# Reading a helical binder against a DUF5017 domain protein

The target is a DUF5017 domain-containing protein from Flavobacteriaceae, and the binder is a small bundle of three helices. Everything here, structures and outcomes alike, is calculated from modelled interfaces; nothing was measured at the bench.

Target sequence: MKKFYLILAVGSLMFGACQKEELPEDSSVIIEGVSESVQESTEQAGEEEEGPAEYFKAKINGDLFEVEDPQLIKGTVYPSRNTGVINFDFSADGVDTSGEENVNMGFLFKVCFYDGPNTYYTGTTETVSWAMYWTDYGFWENHYAYGNEPGIVIVTNATDTFVEGTFEFEAYSSDTETTIEVEGEFGIRLESEEDYNS

Starting design: DELIKKLIEEFEKFLEKFREKIEELRDEFPDAGSVIEMFERYEESLLEFMEESDDPVKILEFIDNLLSKMKFIIEQLEERLKR

The two are predicted to dock like this:
Amino acid sequence: MKKFYLILAVGSLMFGACQKEELPEDSSVIIEGVSESVQESTEQAGEEEEGPAEYFKAKINGDLFEVEDPQLIKGTVYPSRNTGVINFDFSADGVDTSGEENVNMGFLFKVCFYDGPNTYYTGTTETVSWAMYWTDYGFWENHYAYGNEPGIVIVTNATDTFVEGTFEFEAYSSDTETTIEVEGEFGIRLESEEDYNS
Amino acid sequence: DELIKKLIEEFEKFLEKFREKIEELRDEFPDAGSVIEMFERYEESLLEFMEESDDPVKILEFIDNLLSKMKFIIEQLEERLKR
């Protein structure tokens, strides 16, 4: 709480320049927009028949997770709106059914300064890339402030439409005060080829 | 430079709006304290990153990444409330 006060105090010199209501009172509108759009995905997907099959597999503290529905795997390569830096964002969602209640879960990655097949590091002061695991119970992030080693995403194969690789990261959740070890592999069909064309 | 200032203002405006929203939903939102702590850590990490880096491109991407993470977290919390 007090830390927001410090940033507001410093940032007040810049506050007067903000004239556009980028985030108006309608946070609920954002919610509605997110929940709407199976149709929008369908139109963007266009002709999905041409790519290799998508896959996403992980071990979370040694426990296996595999996405069964490829539609829950998403990936996009795009230039950042503000800088033109090429980003590769990818995610996978799932449900853990091993307990008495189902638990929603998923993974979210952003690889900044993406340059095709290469090794990328997350969670350091030198990189802006990041990796996250989430469930209904919390959010686990790979970040140096938690004492985590840098996370690693290795892209092993990439075309204009398909990216394959592996990942490995340690992540901490303050919600649960636990640390997890994650490793896995992916093969992801890219969305929206026009935005990232060669 | 001007773009960095603009993104920092957007970040601060987002935090203020989020804080107001969470206060409205505090009784109905079981994880409000934990989420506030997460976003405070993001604010701290931005200050730390800007002290460590003098690359304006990386700073812009870092701020944008924080905004994206916060938006995602809010969306997930709102999904939990629907259940």
């Amino acid at each position: 709480m007090k830390k927001f006060y410090l940033i507001l105090a410093v940032g007040s010199l810049m506050f007067g320049a903000c004239q556009k209501e980028e985030l108006p009172e309608d946070s609920s509108v954002i919610i509605e927009g997110v929940s709407e759009s199976v149709q929008e995905s369908t139109e963007q997907a266009g002709e999905e028949e041409e790519g290799p099959a998508e896959y996403f597999k992980a071990k979370i503290n040694g426990d296996l997770f595999e996405v069964e529905d490829p539609q829950l795997i998403k990936g996009t390569v795009y230039p950042s709106r503000n800088t033109g830096v090429i980003n590769f964002d990818f995610s996978a969602d799932g449900v853990d059914t091993s307990g008495e209640e189902n638990v929603n879960m998923g993974f979210l990655f952003k690889v900044c300064f993406y340059d095709g097949p290469n090794t990328y590091y997350t969670g350091t002061t030198e990189t802006v890339s990041w990796a996250m695991y989430w469930t209904d119970y919390g959010f686990w992030e790979n970040h140096y402030a938690y004492g985590n080693e840098p996370g690693i995403v290795i892209v092993t194969n990439a075309t204009d439409t398909f990216v394959e690789g592996t990942f490995e990261f340690e992540a901490y959740s303050s919600d649960t005060e636990t640390t997890i070890e994650v490793e896995g592999e992916f093969g992801i069909r890219l969305e929206s080829e026009e935005d990232y064309n060669s | 430079d001007e773009l960095i200032k603009k993104l920092i203002e957007e970040f601060e405006k987002f935090l203020e709006k989020f804080r107001e929203k969470i206060e409205e939903l505090r009784d109905e939102f079981p994880d409000a304290g934990s989420v506030i702590e997460m976003f405070e850590r993001y604010e701290e990490s931005l200050l730390e990153f800007m002290e460590e880096s003098d690359d304006p491109v990386k700073i812009l991407e870092f701020i944008d990444n924080l905004l994206s993470k916060m938006k995602f977290i809010i969306e997930q919390l709102e999904e939990r409330l629907k259940r």

In the starting model, helices 2 and 3 of the binder lie across the target, while helix 1 mostly faces away. Binder F72 sits among target L108, M132, W134 and F139. Around this greasy centre are polar contacts: binder E61 hydrogen-bonds to target S80 and T83, Y42 to E141, and R83 forms a salt bridge with D136.

## Helix 3 beside S80, T83 and F113

What does one extra carbon do near the start of helix 3, in V57→I? Computed binding stays about level, so the current lead is kept. Binder V57 packs on target T83 and F113, and I57 packs on the same pair. Both side chains are branched and greasy, which probably explains the small effect, even though the pose shifts.

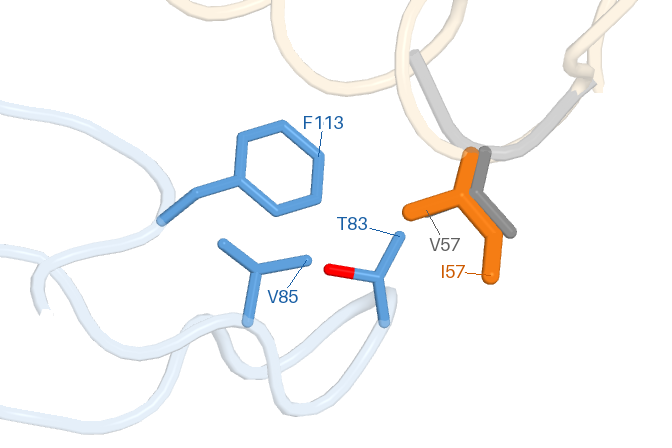
Close-up of V57→I, with the old side chain gray, the new one orange and target residues T83, V85 and F113 blue. Here and below, any dashes link polar atoms that lie close in one sampled model; the text follows the consensus of the predictions, so the two can differ.

Can an aromatic ring replace the acid in the middle of helix 3? The design K13→M/E61→Y tests this, along with a change on helix 1. The modelled interaction gets weaker, and the lead stands. Residue 13 has no steady target contact in either version. E61 hydrogen-bonds to target S80 and T83; Y61 packs on T83, F113 and V128 but loses both hydrogen bonds. That loss is a likely contributor, though the pair is not separated.

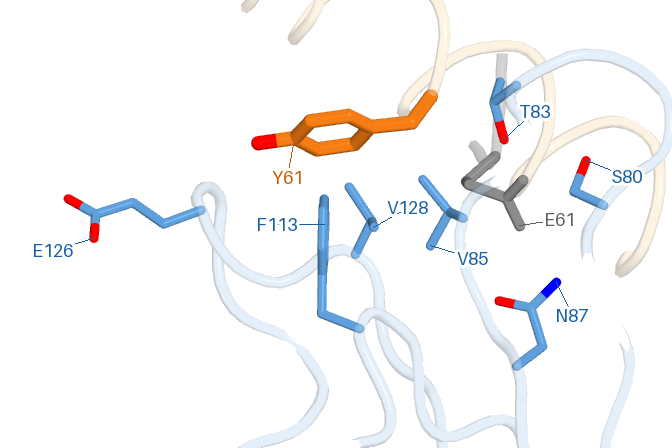
Close-up of E61→Y, with target residues S80, T83, V85, N87, F113, E126 and V128.

What if the charge at 61 is reversed, in K5→R/E61→K? Computed binding falls sharply, and the design is dropped. The model settles on no reliable placement for it, so there are no new contacts to read. Lysine cannot supply the negative charge that E61 brings to S80 and T83, which may matter here, but K5→R on helix 1 changes too.

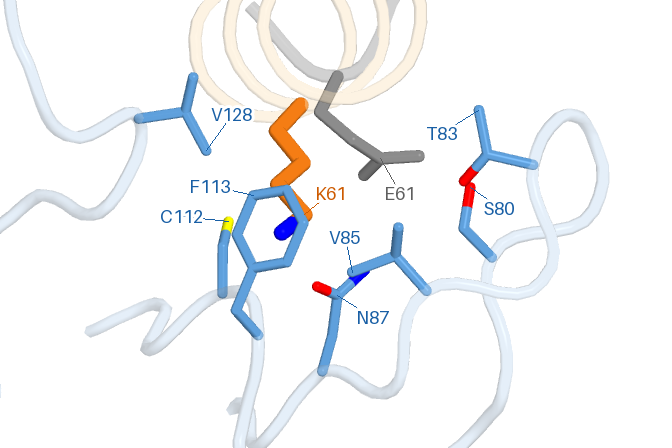
Close-up of E61→K, laid onto the earlier design's pose, with target residues S80, T83, V85, N87, C112, F113 and V128.

Would a small polar residue do at the same place? E61→T, made alone, gives a weaker modelled interaction, so E61 remains. T61 packs on target C112 and V128, and the hydrogen bonds to S80 and T83 disappear. Nearby, binder V57 loses T83 and N65 loses its hydrogen bond to K110. Threonine is shorter and uncharged, so it probably cannot do the acid's job.

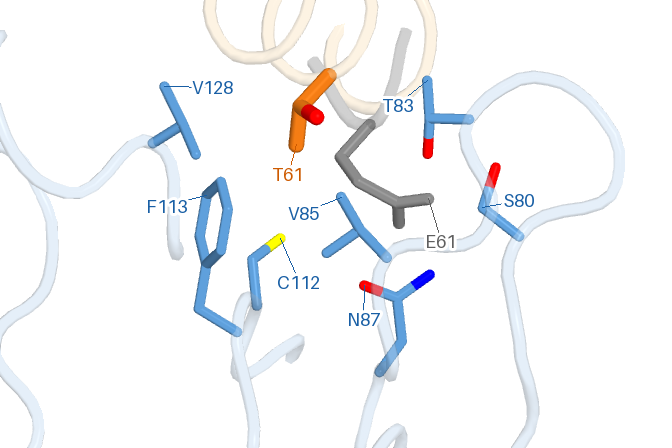
Close-up of E61→T, with target residues S80, T83, V85, N87, C112, F113 and V128.

How does the design F14→L/D64→F fare, with one change on helix 1 and one on helix 3? Computed binding goes down, and neither substitution is carried forward. L14 gains packing on target L13 and M14, and F64 packs on N82, where D64 had only marginal contact with S80 and N82. Binder N65, however, loses its hydrogen bond to K110. A greasy ring beside polar N82 may be a poor trade, but the two changes cannot be told apart.

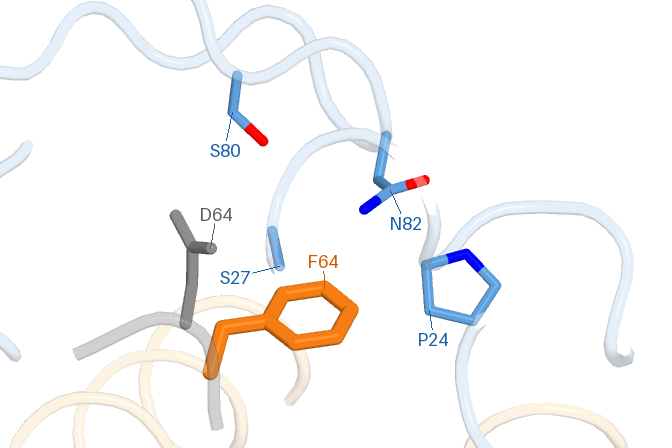
Close-up of D64→F, with target residues P24, S27, S80 and N82.

## Helix 3 over K110 and W130

What happens when two neighbours further along helix 3 change together, in S68→E/K69→L? The modelled interaction gets stronger, and this design becomes the current lead. E68 forms a salt bridge with target K110, although it also sits near D89, a like charge. K69 packs on W130 and M132; L69 packs on W130 and H143. Binder Y42 gains packing on A145 and Y146, while N65 gives up its hydrogen bond to K110. The new charge pairing plausibly helps, but the gain belongs to the pair.

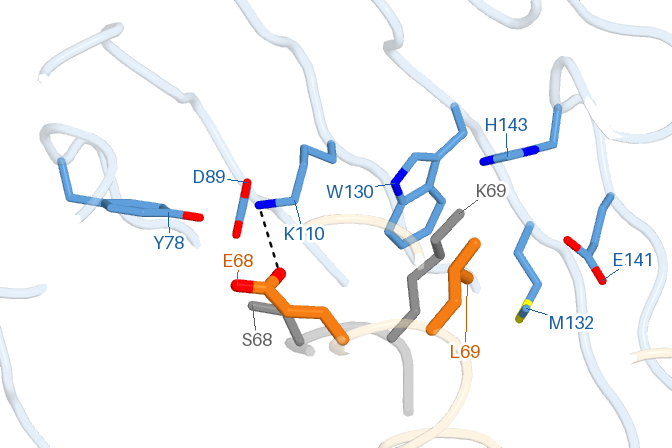
Close-up of S68→E/K69→L, with target residues Y78, D89, K110, W130, M132, E141 and H143.

## Helix 1, then helix 2 near E141 and D175

Does helix 1 matter if it mostly faces away? In F11→Y/K13→L, computed binding drops a long way, and the lead is unchanged. F11 packs on target L6, a contact Y11 lacks; residue 13 touches nothing steadily before or after. Elsewhere, binder L3 loses N82 and R41 loses A145, despite a new hydrogen bond from E48 to Y144. The shifted pose may carry much of the cost, but these contacts do not show which substitution is responsible.

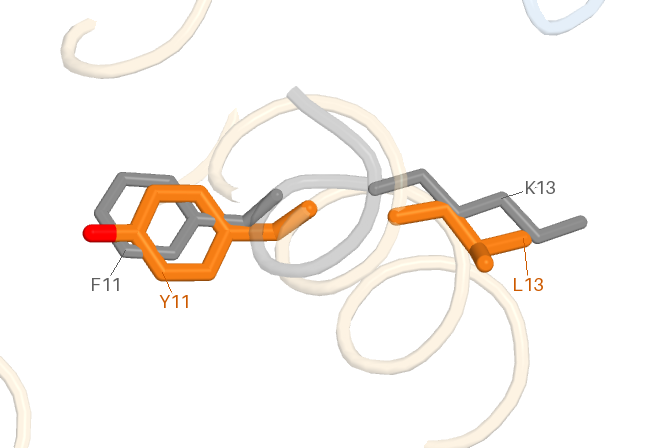
Close-up of F11→Y/K13→L, with the old binder laid onto the new pose and no target residue near enough to be drawn.

What does a positive charge do on helix 2, in M38→K? Computed binding goes up, and K38 joins the lead. M38 packs on target F139. K38 instead forms salt bridges with E141 and D175 and a hydrogen bond to S174. Since this is the only substitution, the gain can be assigned to it, and the likely reason is simple: a positive side chain suits an acidic patch.

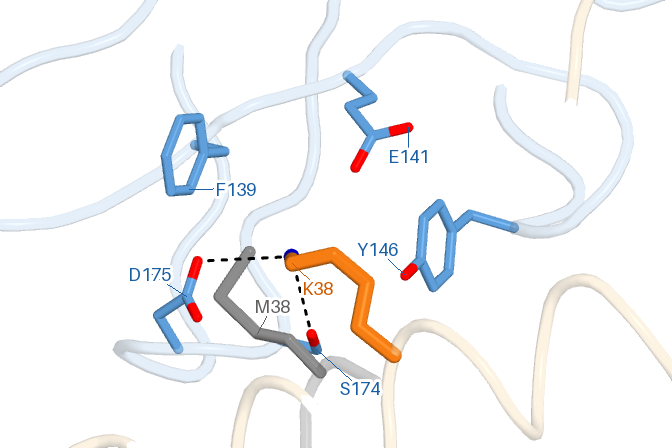
Close-up of M38→K, with target residues F139, E141, Y146, S174 and D175.

## The aromatic strands under helix 3

Is a larger ring better over W130? The design E28→D/L69→F comes out weaker in the model, so L69 stays. F69 keeps L69's packing on target W130 and H143 and adds M132, while D28 on helix 1 comes only marginally near K3. The hydrogen bond from E48's backbone to Y144 is lost. More packing at 69 does not bring a gain here, and the contacts give no clear reason.

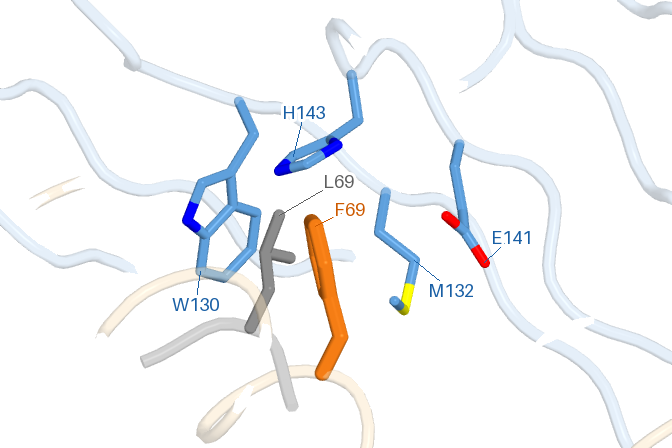
Close-up of L69→F, with target residues W130, M132, E141 and H143.

Does charge matter near the end of helix 3, in Q76→R? Hardly: the modelled interaction is essentially unchanged, and Q76 is retained. Both Q76 and R76 pack on target W134 and F139. The long side chain seems to serve equally well there with or without a positive charge.

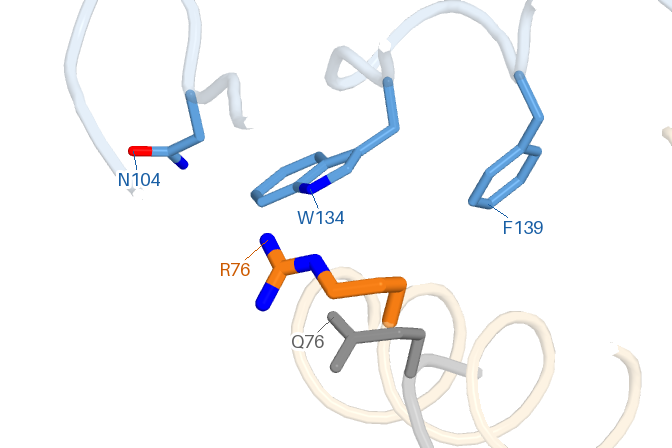
Close-up of Q76→R, with target residues N104, W134 and F139.

## Helix 2 against Y144 and A145, and the polar ends of helix 3

Can helix 2 take two greasier residues, in S45→I/E52→M? Computed binding declines, and the lead holds. I45 keeps S45's contact with target A145 and adds H143. E52 packs on T125 and Y144 and hydrogen-bonds to Y144, whereas M52 keeps only T125. Methionine cannot replace the acid's hydrogen bond, a plausible part of the loss, although the substitutions arrive together.

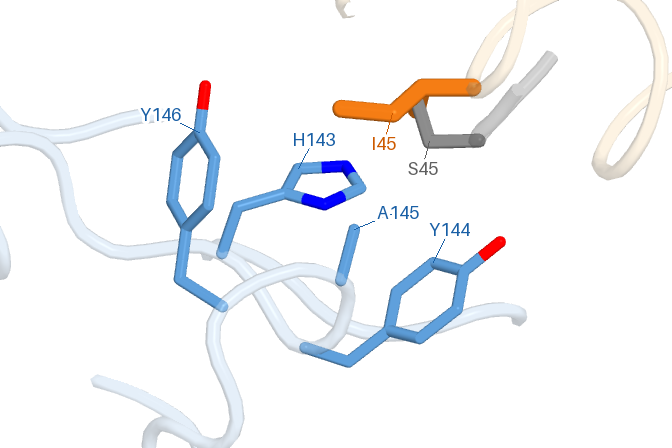
Close-up of S45→I, with target residues H143, Y144, A145 and Y146.

What if E61 becomes arginine while R80 is cut short, in E61→R/R80→S? The modelled interaction becomes far weaker, and both original residues stay. R61 still hydrogen-bonds to target S80 but not to T83, and it lies near K110, another positive charge. S80 on the binder loses R80's hydrogen bond to the backbone of target D136 and most of its contact there. Repulsion at 61 and the lost reach at 80 could both contribute.

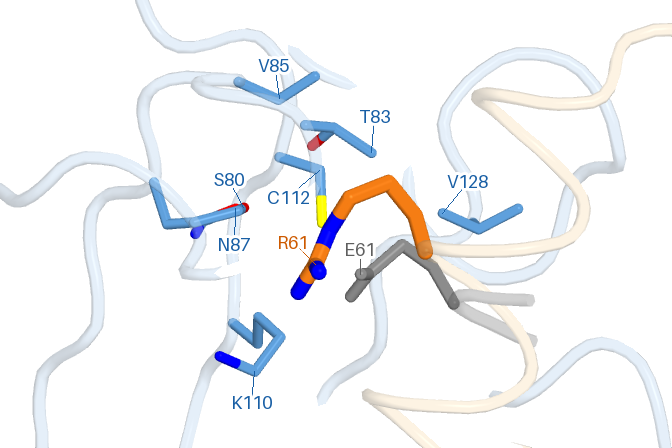
Close-up of E61→R, with target residues S80, T83, V85, N87, K110, C112 and V128.

## Around H143, A145 and Y146

Does a new hydrogen bond to H143 pay off, in L66→N? No, computed binding slips below the lead, which keeps L66. N66 does hydrogen-bond to target H143, where L66 had only marginal contact, and binder Y42 gains packing on H143. But N65 loses its packing on W130. The added polar contact apparently does not make up for what changes around it.

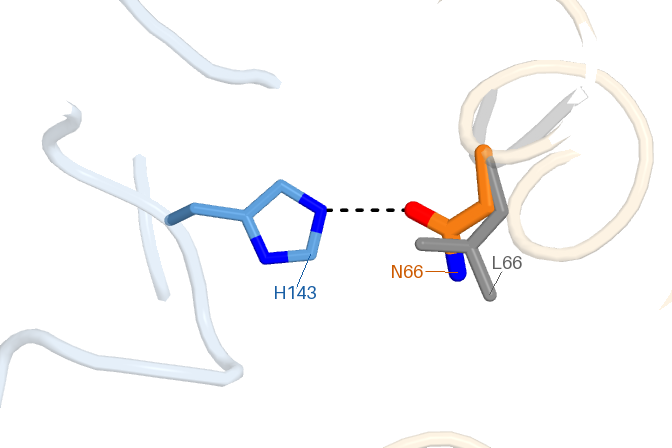
Close-up of L66→N, with target residue H143.

How much does the charged end of R41 on helix 2 contribute? R41→L weakens the modelled interaction, so arginine is kept. R41 hydrogen-bonds to the backbone of target A145 and packs on A145 and Y146; L41 packs only on Y146. Leucine has no group to make that hydrogen bond, which probably accounts for some of the loss.

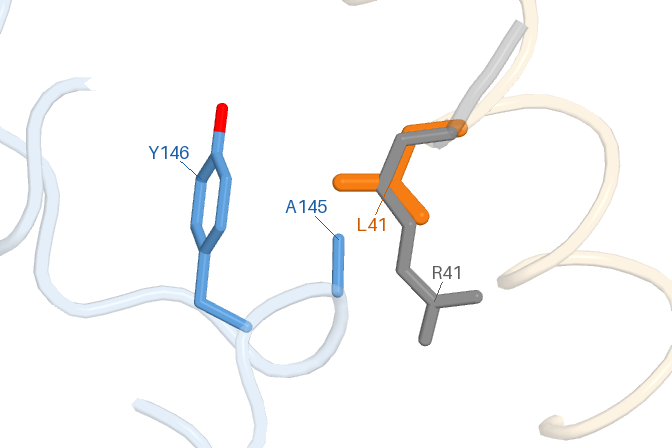
Close-up of R41→L, with target residues A145 and Y146.

What about helix 1 again, in L25→M? Computed binding is much the same, and the lead is not replaced. L25 has no steady target contact, while M25 packs on target L6. Swapping one greasy residue for another here appears to matter little, even with that added contact.

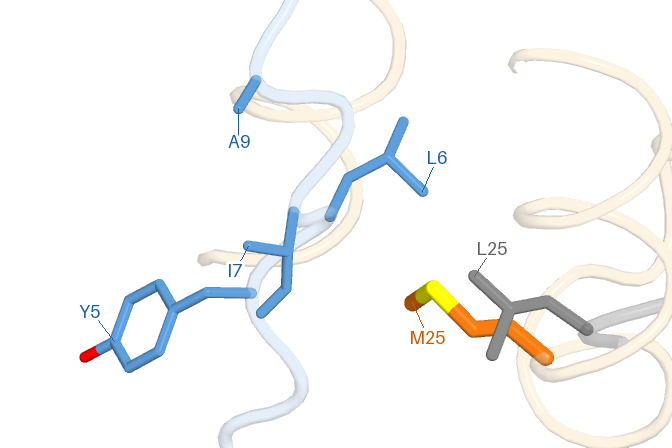
Close-up of L25→M, with target residues Y5, L6, I7 and A9.

Does the shape of the greasy side chain at 69 matter, in L69→I? Scarcely any difference appears, and L69 remains. Both residues pack on target W130 and H143, and binder E68 gains packing on W130. Similar size and greasiness probably make the two interchangeable.

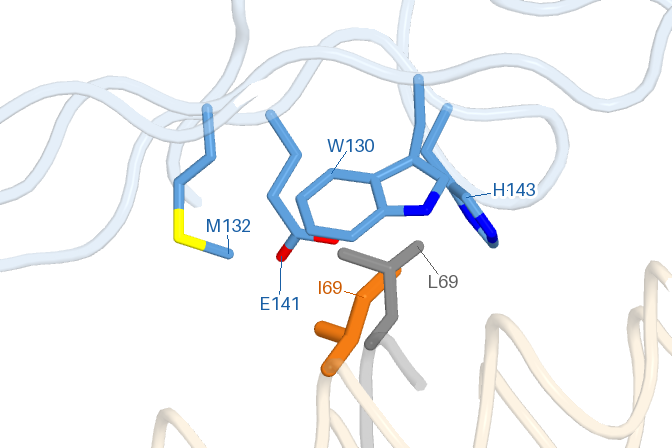
Close-up of L69→I, with target residues W130, M132, E141 and H143.

Can Y42 on helix 2 lose its ring and hydroxyl, in Y42→I? The modelled interaction is much weaker, and the substitution is rejected. Y42 hydrogen-bonds to target E141 and packs on E141, A145 and Y146. I42 has only a marginal contact with Y146, and E48 loses its packing on Y144. Isoleucine offers neither the hydrogen bond nor the aromatic surface, a likely reason for the large drop.

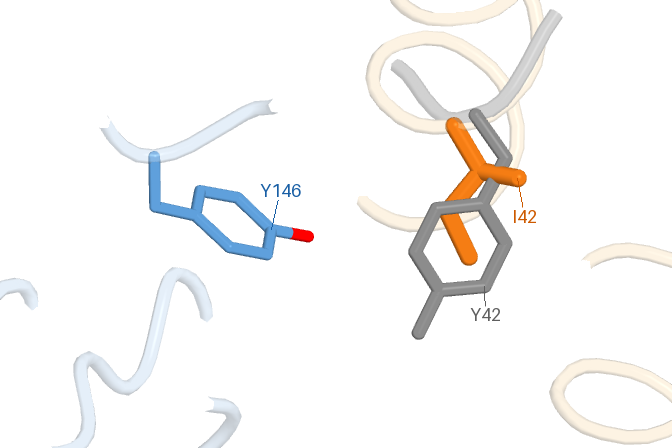
Close-up of Y42→I, with the old binder laid onto the new pose and target residue Y146.

## The whole interface

The best design overall carries S68→E, K69→L and M38→K, and its modelled interaction is much stronger than that of the starting design.

Final design: DELIKKLIEEFEKFLEKFREKIEELRDEFPDAGSVIEKFERYEESLLEFMEESDDPVKILEFIDNLLELMKFIIEQLEERLKR

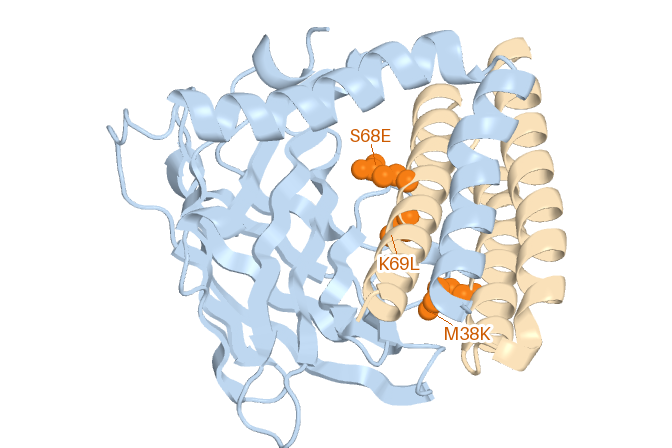
The whole final complex, with the target pale blue, the binder pale orange and the side chains that differ from the start as orange spheres.

## What this target wants from a binder

The predictions favor a binder that matches its charges to each part of the surface. On helix 2, position 38 suits lysine, facing target E141, D175 and S174. Position 42 wants tyrosine, which combines a hydrogen bond to E141 with packing on A145 and Y146, and position 41 favors arginine over leucine beside A145.

On helix 3, position 61 favors glutamate near S80 and T83. Threonine alone is worse there, and tyrosine, lysine and arginine each do badly in paired designs, so positive charge is best avoided at that spot. Glutamate at 68 can pair with K110, but its benefit was seen only together with leucine at 69. Over W130 and H143, leucine and isoleucine serve alike at 69, while the paired design with phenylalanine is weaker. Leucine is preferred to asparagine at 66.

Some places are forgiving: valine or isoleucine at 57, glutamine or arginine at 76, leucine or methionine at 25. The broader lesson is that an added contact is not automatically a gain. Several designs here pick up packing or a hydrogen bond and still come out weaker in the model, so a substitution is best judged by what the whole interface keeps as well as by what it adds.